The target is a solute-binding protein family 3/N-terminal domain-containing protein from Alphaproteobacteria.

Target sequence: MIKIIHYAFFICFSFAFPSASSVVYAQNDVVKLATFSYPPLLHNSQNGEFSGTVGETITYMCELAAMDCQVEILPFKRAYQKLENKLVDGLITIKVDQFEKCCAHTNWETPWIAGFFSHNPIEEIPKRPEEILGQRLITVAGMRSPYEFMPELDEWSEQKKVTLFSANNTYTATRMFLNKRADYLWGSEDFYWYFNKQTTDMDFTFLPLVVRPIVIWIQKDRPDILARFNAVYEQLLTTQTLDHKKLLIPELMDIRYRDATFDHP

Starting nanobody, numbered sequentially along the chain: EVQLVESGGGLVQPGGSLRLSCTASGMILQIILMGWYRQAPGNQRELAATIFRLGSTNYADSVKGRFTISRDKNTVYLQMNSLKPEDTAVYYCHLAEYLKGSNVEDYWGQGTQVTVSS

Here is the predicted structure of the unmutated complex.
């Protein structure tokens, strides 16, 4: 009687362990994404993990979609080149016409705000593209948003109708602006994160002029990736994951103090 | 559908303080910014302060160092200190809502009177 119980116990033990341990090895598809350091929205954490306010949302969608999203942080121009040359599956950036030939974008989007930072009073800030003529302007090399407002900017600079200072990165651009190298800087709301790191004196004005969705651009020959992102986004909307519908995500109440890694030389 | 309900206006002596509040209600998807505009008699409506989606702030030169804009959930506040007679105006709450595809909708409160007088 006792030895029969021992025998049944060994049978149950054998069936429980080998079968359970093999279930976990379904691999997620690897999805290669490019983006750029844009704290506090898009950056690596101190631990080297892809992070930021936008980065955390994208990571969450990748997890729900059972995708192993490997995100590479690159300079603007190199990130664009990788997408256009099919070296990555997708690019996280604003919605611009430049990528419509290669790529389609997710239904998921979040707004991004750009315009002029100014040492001049708000009523003097250019509100039409041609009002920048004769002015001094700082831009960040590789940013596409200045051209959404000022499509002729490079031509005007070549013709010396605008004095254009093209900074290599956002940190340099914001430093040049604080040192009054120009009266205007084209940037975005998140540039306040850089300003807060460099000064306590915020004696300048920001005028928003461009609102663009941040999206995930996906190669047209990978409609499987795009469909998975869109399916997860639809699921999140329909299950009423409520915090995404409120005014702001609570952890994003003040970007000036968010801990993030700088992306500069 | 989106309503902005303002409060906290009134009469105050020079050097005094007031705190305005504005609560947004209704179906709001994503807020780009909230702010306060003011309009004195005979003047155009002008920006006083803005708080952006990510928590950064902007002020008109005339109020810098005296006014502080802040937000708690769906309520925006304007703390007005060291008030001057020239701060006398109707103060309007403003909200810009992001609608999909780069569309933006603007909402305005009905205004609250601030009077700075001896």
């Amino acid at each position: 009687m006792i030895k029969i119980i021992h025998y049944a116990f060994f049978i149950c033990f054998s069936f429980a362990f080998p079968s359970a341990s093999s279930v976990v090895y379904a691999q997620n598809d690897v999805v290669k994404l490019a983006t750029f350091s844009y704290p506090p929205l898009l950056h690596n954490s101190q631990n080297g993990e892809f992070s930021g306010t936008v980065g955390e949302t994208i990571t969450y969608m990748c997890e729900l979609a059972a995708m192993d999203c490997q995100v590479e942080i690159l300079p603007f121009k190199r990130a664009y080149q990788k997408l256009e040359n099919k070296l990555v599956d997708g690019l996280i950036t604003i919605k611009v016409d430049q990528f419509e030939k290669c790529c389609a974008h997710t239904n998921w989007e979040t707004p991004w705000i750009a315009g002029f930072f100014s040492h001049n009073p708000i009523e003097e800030i250019p509100k039409r593209p041609e009002e920048i003529l004769g002015q001094r302007l700082i831009t960040v090399a590789g940013m596409r948003s200045p051209y959404e407002f000022m499509p002729e900017l490079d031509e005007w600079s070549e013709q010396k109708k605008v004095t254009l200072f093209s900074a290599n990165n956002t940190y340099t651009a914001t430093r040049m602006f604080l040192n009054k190298r120009a009266d205007y800087l084209w940037g975005s709301e998140d540039f306040y994160w850089y300003f807060n790191k460099q000064t306590t004196d915020m004696d300048f004005t920001f005028l928003p002029l461009v609102v663009r969705p941040i999206v995930i651009w996906i190669q047209k020959d990978r409609p499987d990736i795009l469909a998975r992102f869109n399916a997860v986004y639809e699921q999140l909307l329909t299950t009423q994951t409520l915090d995404h519908k409120k005014l702001l995500i609570p952890e994003l109440m003040d970007i000036r103090y968010r801990d993030a890694t700088f992306d500069h030389p | 559908e989106v309503q902005l309900v303002e409060s906290g206006g009134g009469l105050v002596q020079p050097g005094g303080s007031l705190r305005l509040s504005c609560t947004a209600s209704g179906m709001i998807l994503q807020i780009i910014l909230m702010g306060w505009y003011r309009q004195a008699p005979g003047n155009q409506r002008e920006l006083a302060a803005t708080i952006f989606r990510l928590g950064s702030t902007n002020y008109a030169d005339s109020v810098k160092g005296r006014f502080t804009i802040s937000r708690d959930k769906n309520t925006v506040y304007l703390q007005m200190n060291s008030l001057k007679p020239e701060d006398t105006a109707v103060y309007y709450c403003h909200l810009a809502e992001y609608l999909k595809g780069s569309n933006v909708e603007d909402y305005w409160g009905q205004g609250t009177q601030v009077t700075v007088s001896s």

All structures and outcomes here are computed predictions, untested by experiment.

## Variant 1

The nanobody's mutations are I to T at position 28, L to M at 29, I to R at 32 and L to Y at 54. Modelled with the target, this variant seems a far weaker binder than the starting design. No reliable pose emerges. Originally, I32 in CDR1 rests on the target's I113 and V211, while L54 in CDR2 meets its L41, E189 and I255. Charge or bulk may disrupt these largely hydrophobic contacts.

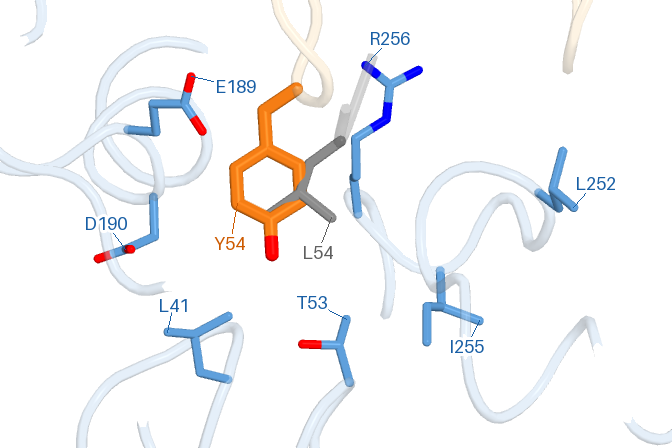
L to Y at 54 near target L41, E189 and I255, with the old side chain gray, the new orange and target residues blue. Here and below, any dashes link polar atoms that lie close in one sampled model; the text counts only contacts that most of the models share.

## Variant 2

R to F at position 53, L to V at 54, N to S at 58 and G to S at 101 are together predicted to lower affinity sharply. The pose moves. F53 touches target M253 but cannot make arginine's hydrogen bonds to T110 and P111. The shorter V54 loses target L41 and both backbone hydrogen bonds, and S58 loses target T205. Any of these losses could contribute.

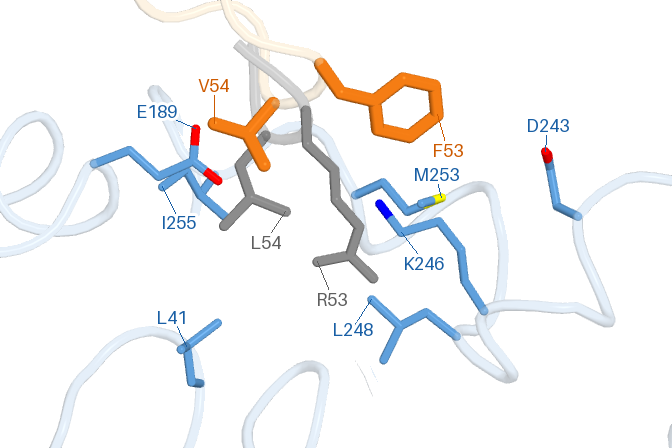
L to V at 54 and R to F at 53, with target L41, E189, M253 and I255.

## Variant 3

With L to N at position 29, L to M at 54, N to K at 58 and K to G at 100, the nanobody is a much weaker predicted hit than the best design so far. Its placement is uncertain. N58 and K100 originally hydrogen-bond to the target backbone at F206 and N107, and replacing them may remove two anchors.

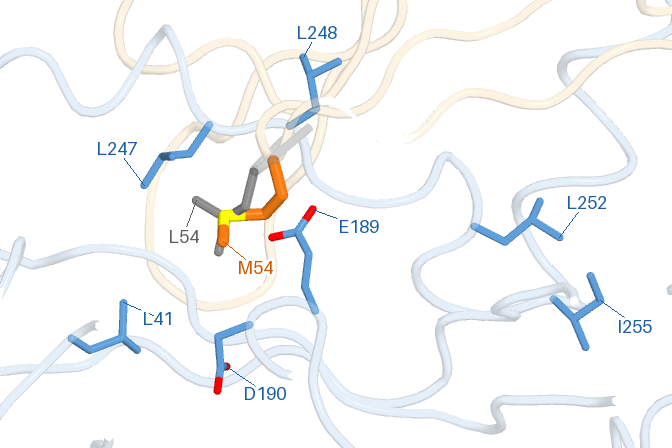
L to M at 54, with target L41, E189 and I255.

## Variant 4

This variant carries I to F at position 31, K to D at 100, G to R at 101 and V to F at 104. Predicted recognition is far poorer than in the best design so far. Without a dependable pose, we can only infer why. K100 and G101 in CDR3 originally contact target E109, which aspartate could repel, and phenylalanine may crowd V104's place on target V211.

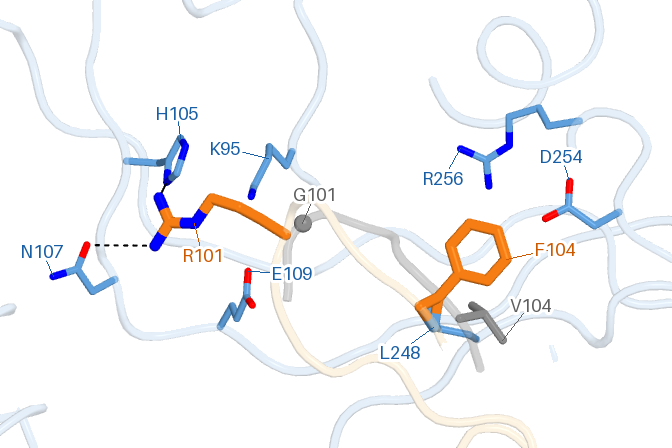
G to R at 101 and V to F at 104, with target N107 and E109.

## Variant 5

For S to D at position 56 and Y to N at 98, the computed outcome is a large loss of target engagement. The model cannot place the nanobody confidently. Y98's ring lies against the target's E109, P111 and V211, a surface asparagine is probably too small to cover. D56 also adds charge where serine touches target Y192.

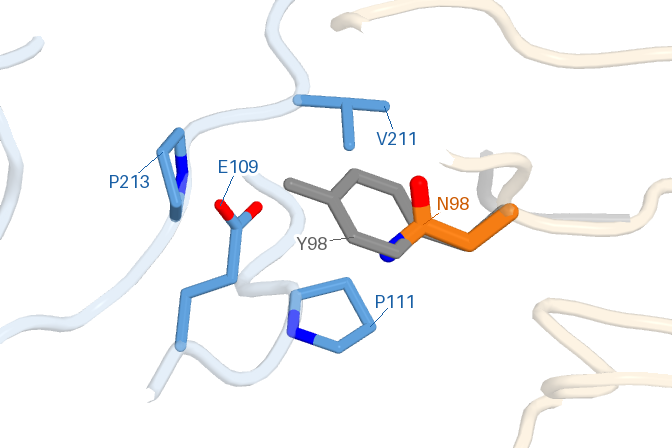
Y to N at 98, overlaid on the earlier pose with target E109, P111 and V211.

## Variant 6

Modelled with S to D at position 102 and N to D at 103, the nanobody seems to bind about as well as the best design so far. As the pose shifts, position 102 trades a hydrogen bond to the target's V211 backbone for a salt bridge with its R212, perhaps an even exchange. Position 103 makes no lasting contact either way.

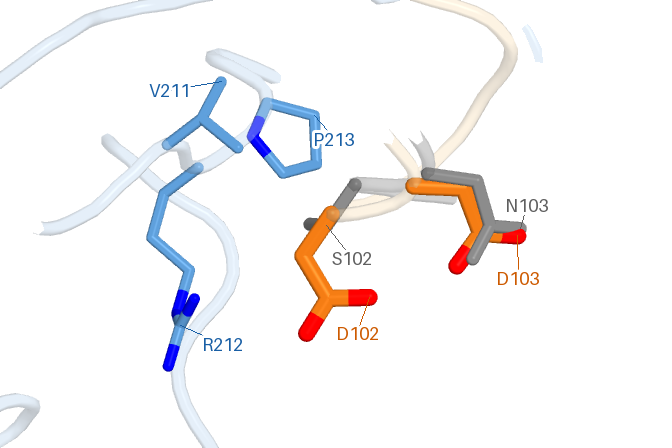
S to D at 102 and N to D at 103, with target V211 and R212.

## Variant 7

L to M at position 29 and S to E at 102 are predicted to roughly preserve affinity. M29 only grazes target H244, and E102 repeats the trade for a salt bridge with target R212. Charge pairs must compete with water, which may explain why neither acid brings a gain.

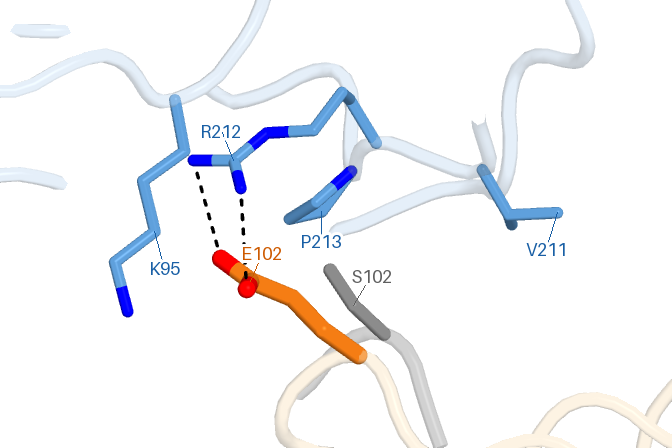
S to E at 102, with target V211 and R212.

## Variant 8

S to G at position 56 and Y to W at 98 give a stronger predicted hit than the best design so far. In a shifted pose, W98 gives up tyrosine's hydrogen bond to target E109 and its V211 contact, but spans E109, T110 and P111. G56 only brushes target Y192. The broader ring plausibly helps, although glycine's flexibility could too. Both mutations carry forward.

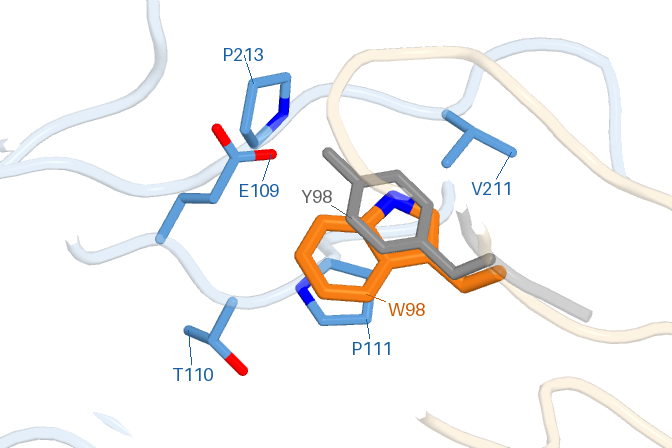
Y to W at 98, with target E109, T110 and P111.

## Variant 9

The mutations are I to K at position 32, R to Y at 53, G to S at 55 and K to S at 100. Predicted recognition falls far below that of the best design so far. No trustworthy pose results. Lysine, like arginine earlier, probably suits the hydrophobic target I113 poorly. Tyrosine also cannot keep the salt bridge that R53 now makes with target E189.

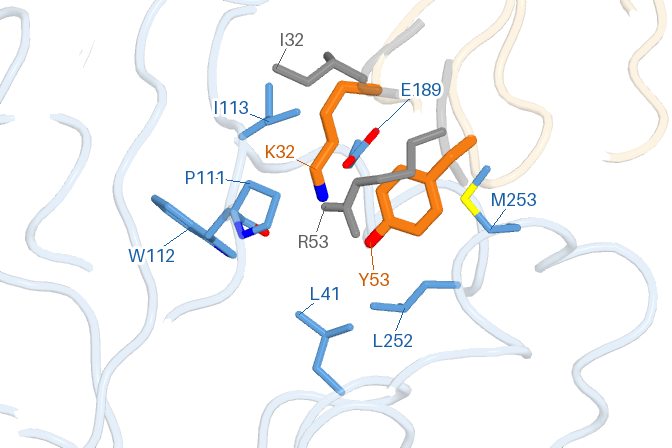
R to Y at 53 and I to K at 32, overlaid on the earlier pose with target I113 and E189.

## Variant 10

For Q to L at position 30, G to S at 56, W to Y at 98 and V to I at 104, the computed outcome is much poorer engagement. The pose shifts, and S56 and Y98 regain their original contacts. L30 adds target I249, while I104 skims target V211. Undoing the earlier gain probably costs something, though the new mutations may share the blame.

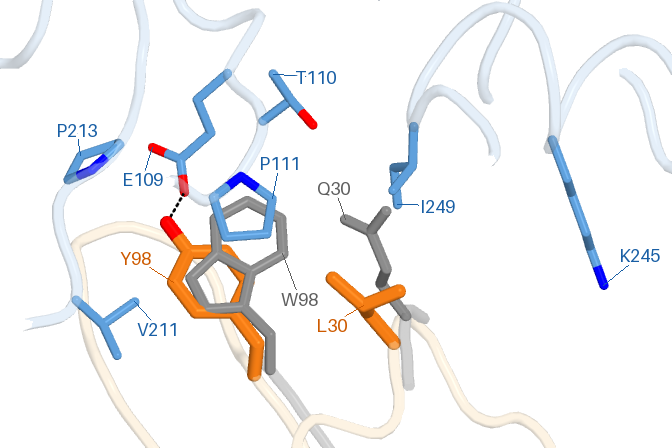
W to Y at 98 and Q to L at 30, with target E109, P111 and I249.

## Variant 11

Modelled with Q to Y at position 30, I to L at 32, R to S at 53 and S to T at 102, the nanobody seems a stronger binder than the best design so far. Y30 extends from target P111 to P250, and aromatic rings often pack well against proline. L32 keeps target I113 and adds P111. S53 replaces the salt bridge to target E189 with side-chain and backbone hydrogen bonds, while T102 leans on target R212.

The pose adjusts too, with L54 exchanging target I255 for L41, and F52 gaining target Y192. No single mutation can take the credit, and all four carry forward.

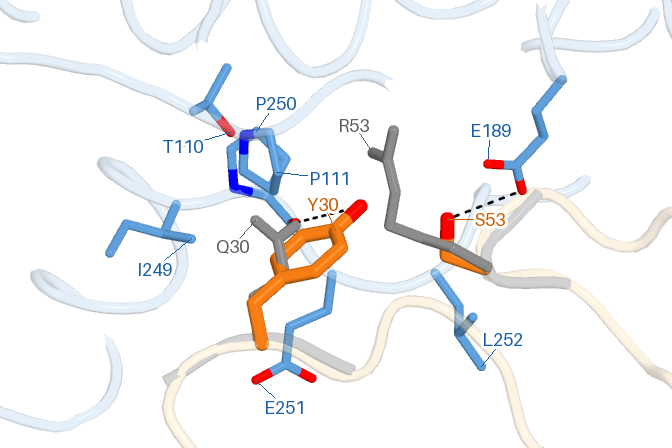
R to S at 53 and Q to Y at 30, with target P111, E189 and P250.

## Variant 12

L to M at position 29 and L to H at 32 are predicted to reduce affinity greatly. M29 makes only glancing contacts, and the more polar H32 loses leucine's hold on target P111 and I113. In the altered pose, W98 leaves target E109 and T110, and the nanobody's D61 approaches the like-charged target E123.

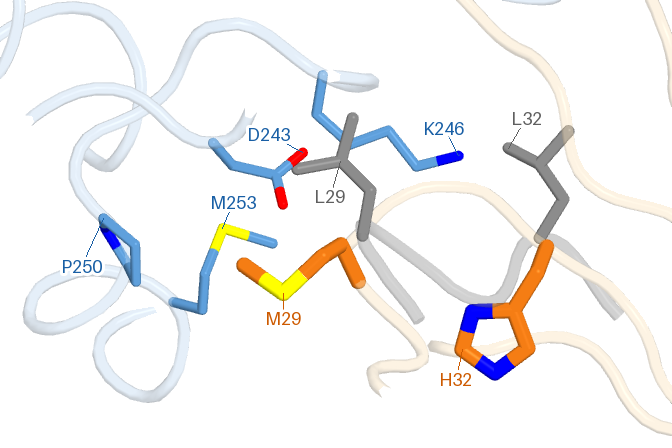
L to M at 29 and L to H at 32, with the old binder overlaid on the new pose near target K246, P250 and M253.

## Variant 13

L to M at position 29 and L to Y at 32 yield a far weaker predicted hit than the best design so far. The pose moves, M29 has no stable contact, and Y32 keeps target I113 but loses P111. Since M29 is tolerated in variant 7, position 32 is the likelier cause here and in variant 12.

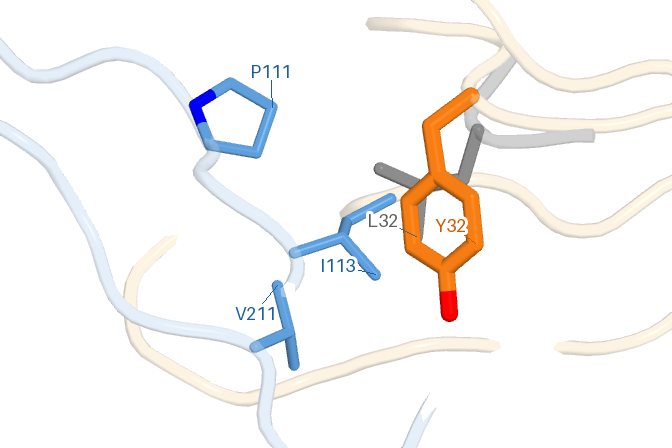
L to Y at 32, with target P111, I113 and V211.

## Variant 14

With Y to L at position 30 and G to S at 101, predicted recognition is poorer than in the best design so far. L30 retains target P111 but touches I249 instead of P250, while S101 keeps the backbone hydrogen bond to target E109. Losing the ring is a plausible cause, though serine could also constrain the loop.

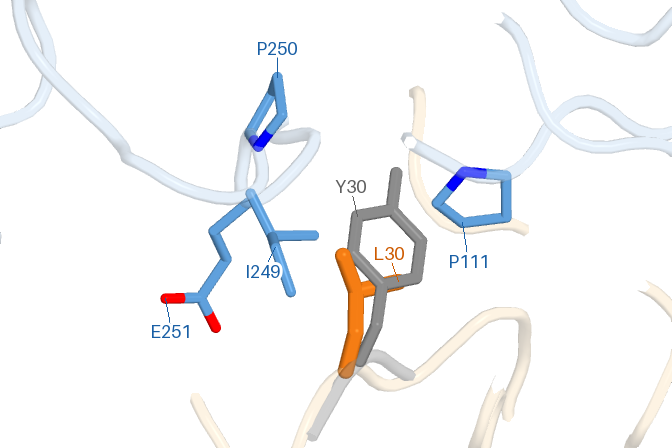
Y to L at 30, with target P111, I249 and P250.

## Variant 15

For L to F at position 33 and G to K at 56, the computed outcome is little change in engagement. F33 makes fuller contact with target P208, and K56 lies along target Y192 and F204. However, F52 exchanges target Y192 for I113, and L54 loses target L41, so gains and losses may cancel. Neither mutation is kept.

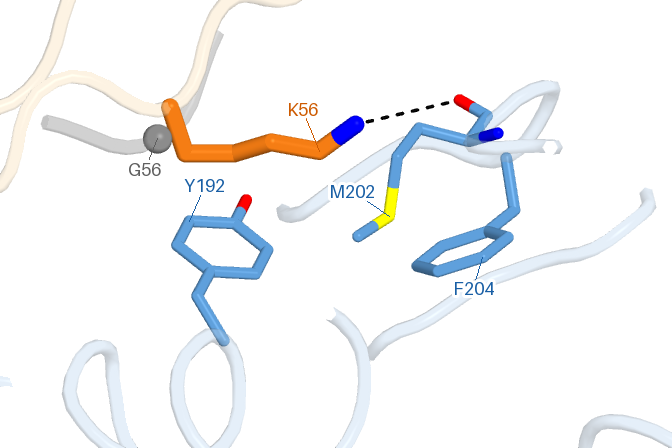
G to K at 56, with target Y192 and F204.

## What the target wants

The best design overall is variant 11, which includes variant 8's mutations. It has a confidently modelled interface and is predicted to bind far better than the starting nanobody.

Final sequence: EVQLVESGGGLVQPGGSLRLSCTASGMILYILLMGWYRQAPGNQRELAATIFSLGGTNYADSVKGRFTISRDKNTVYLQMNSLKPEDTAVYYCHLAEWLKGTNVEDYWGQGTQVTVSS

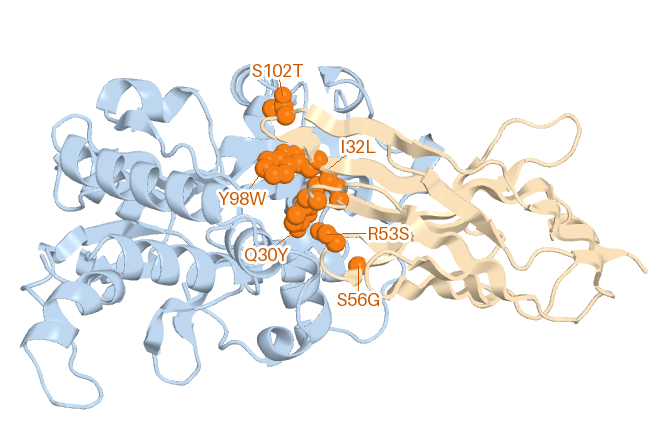
The final complex, with the target pale blue, the nanobody pale orange and changed side chains as orange spheres.

The predictions favor surrounding target P111 with aromatic rings, tyrosine at 30 and tryptophan at 98, and a medium aliphatic residue at 32 that also reaches target I113. Around target E189, they favor F52 and L54 for packing and a small hydrogen-bond donor at 53. The nanobody's N58 and G101 hydrogen-bond to target F206 and E109, its framework K64 pairs with target D203, and its T102 and V104 rest on target R212 and V211.

Position 56 accepts glycine or lysine in the combinations tried, while acids at 102 bring no predicted gain. The predictions argue against charged or ring-bearing residues at 32, shrinking the rings at 30 or 98, and replacing L54, G101 or K100, although each warning rests on variants with several mutations.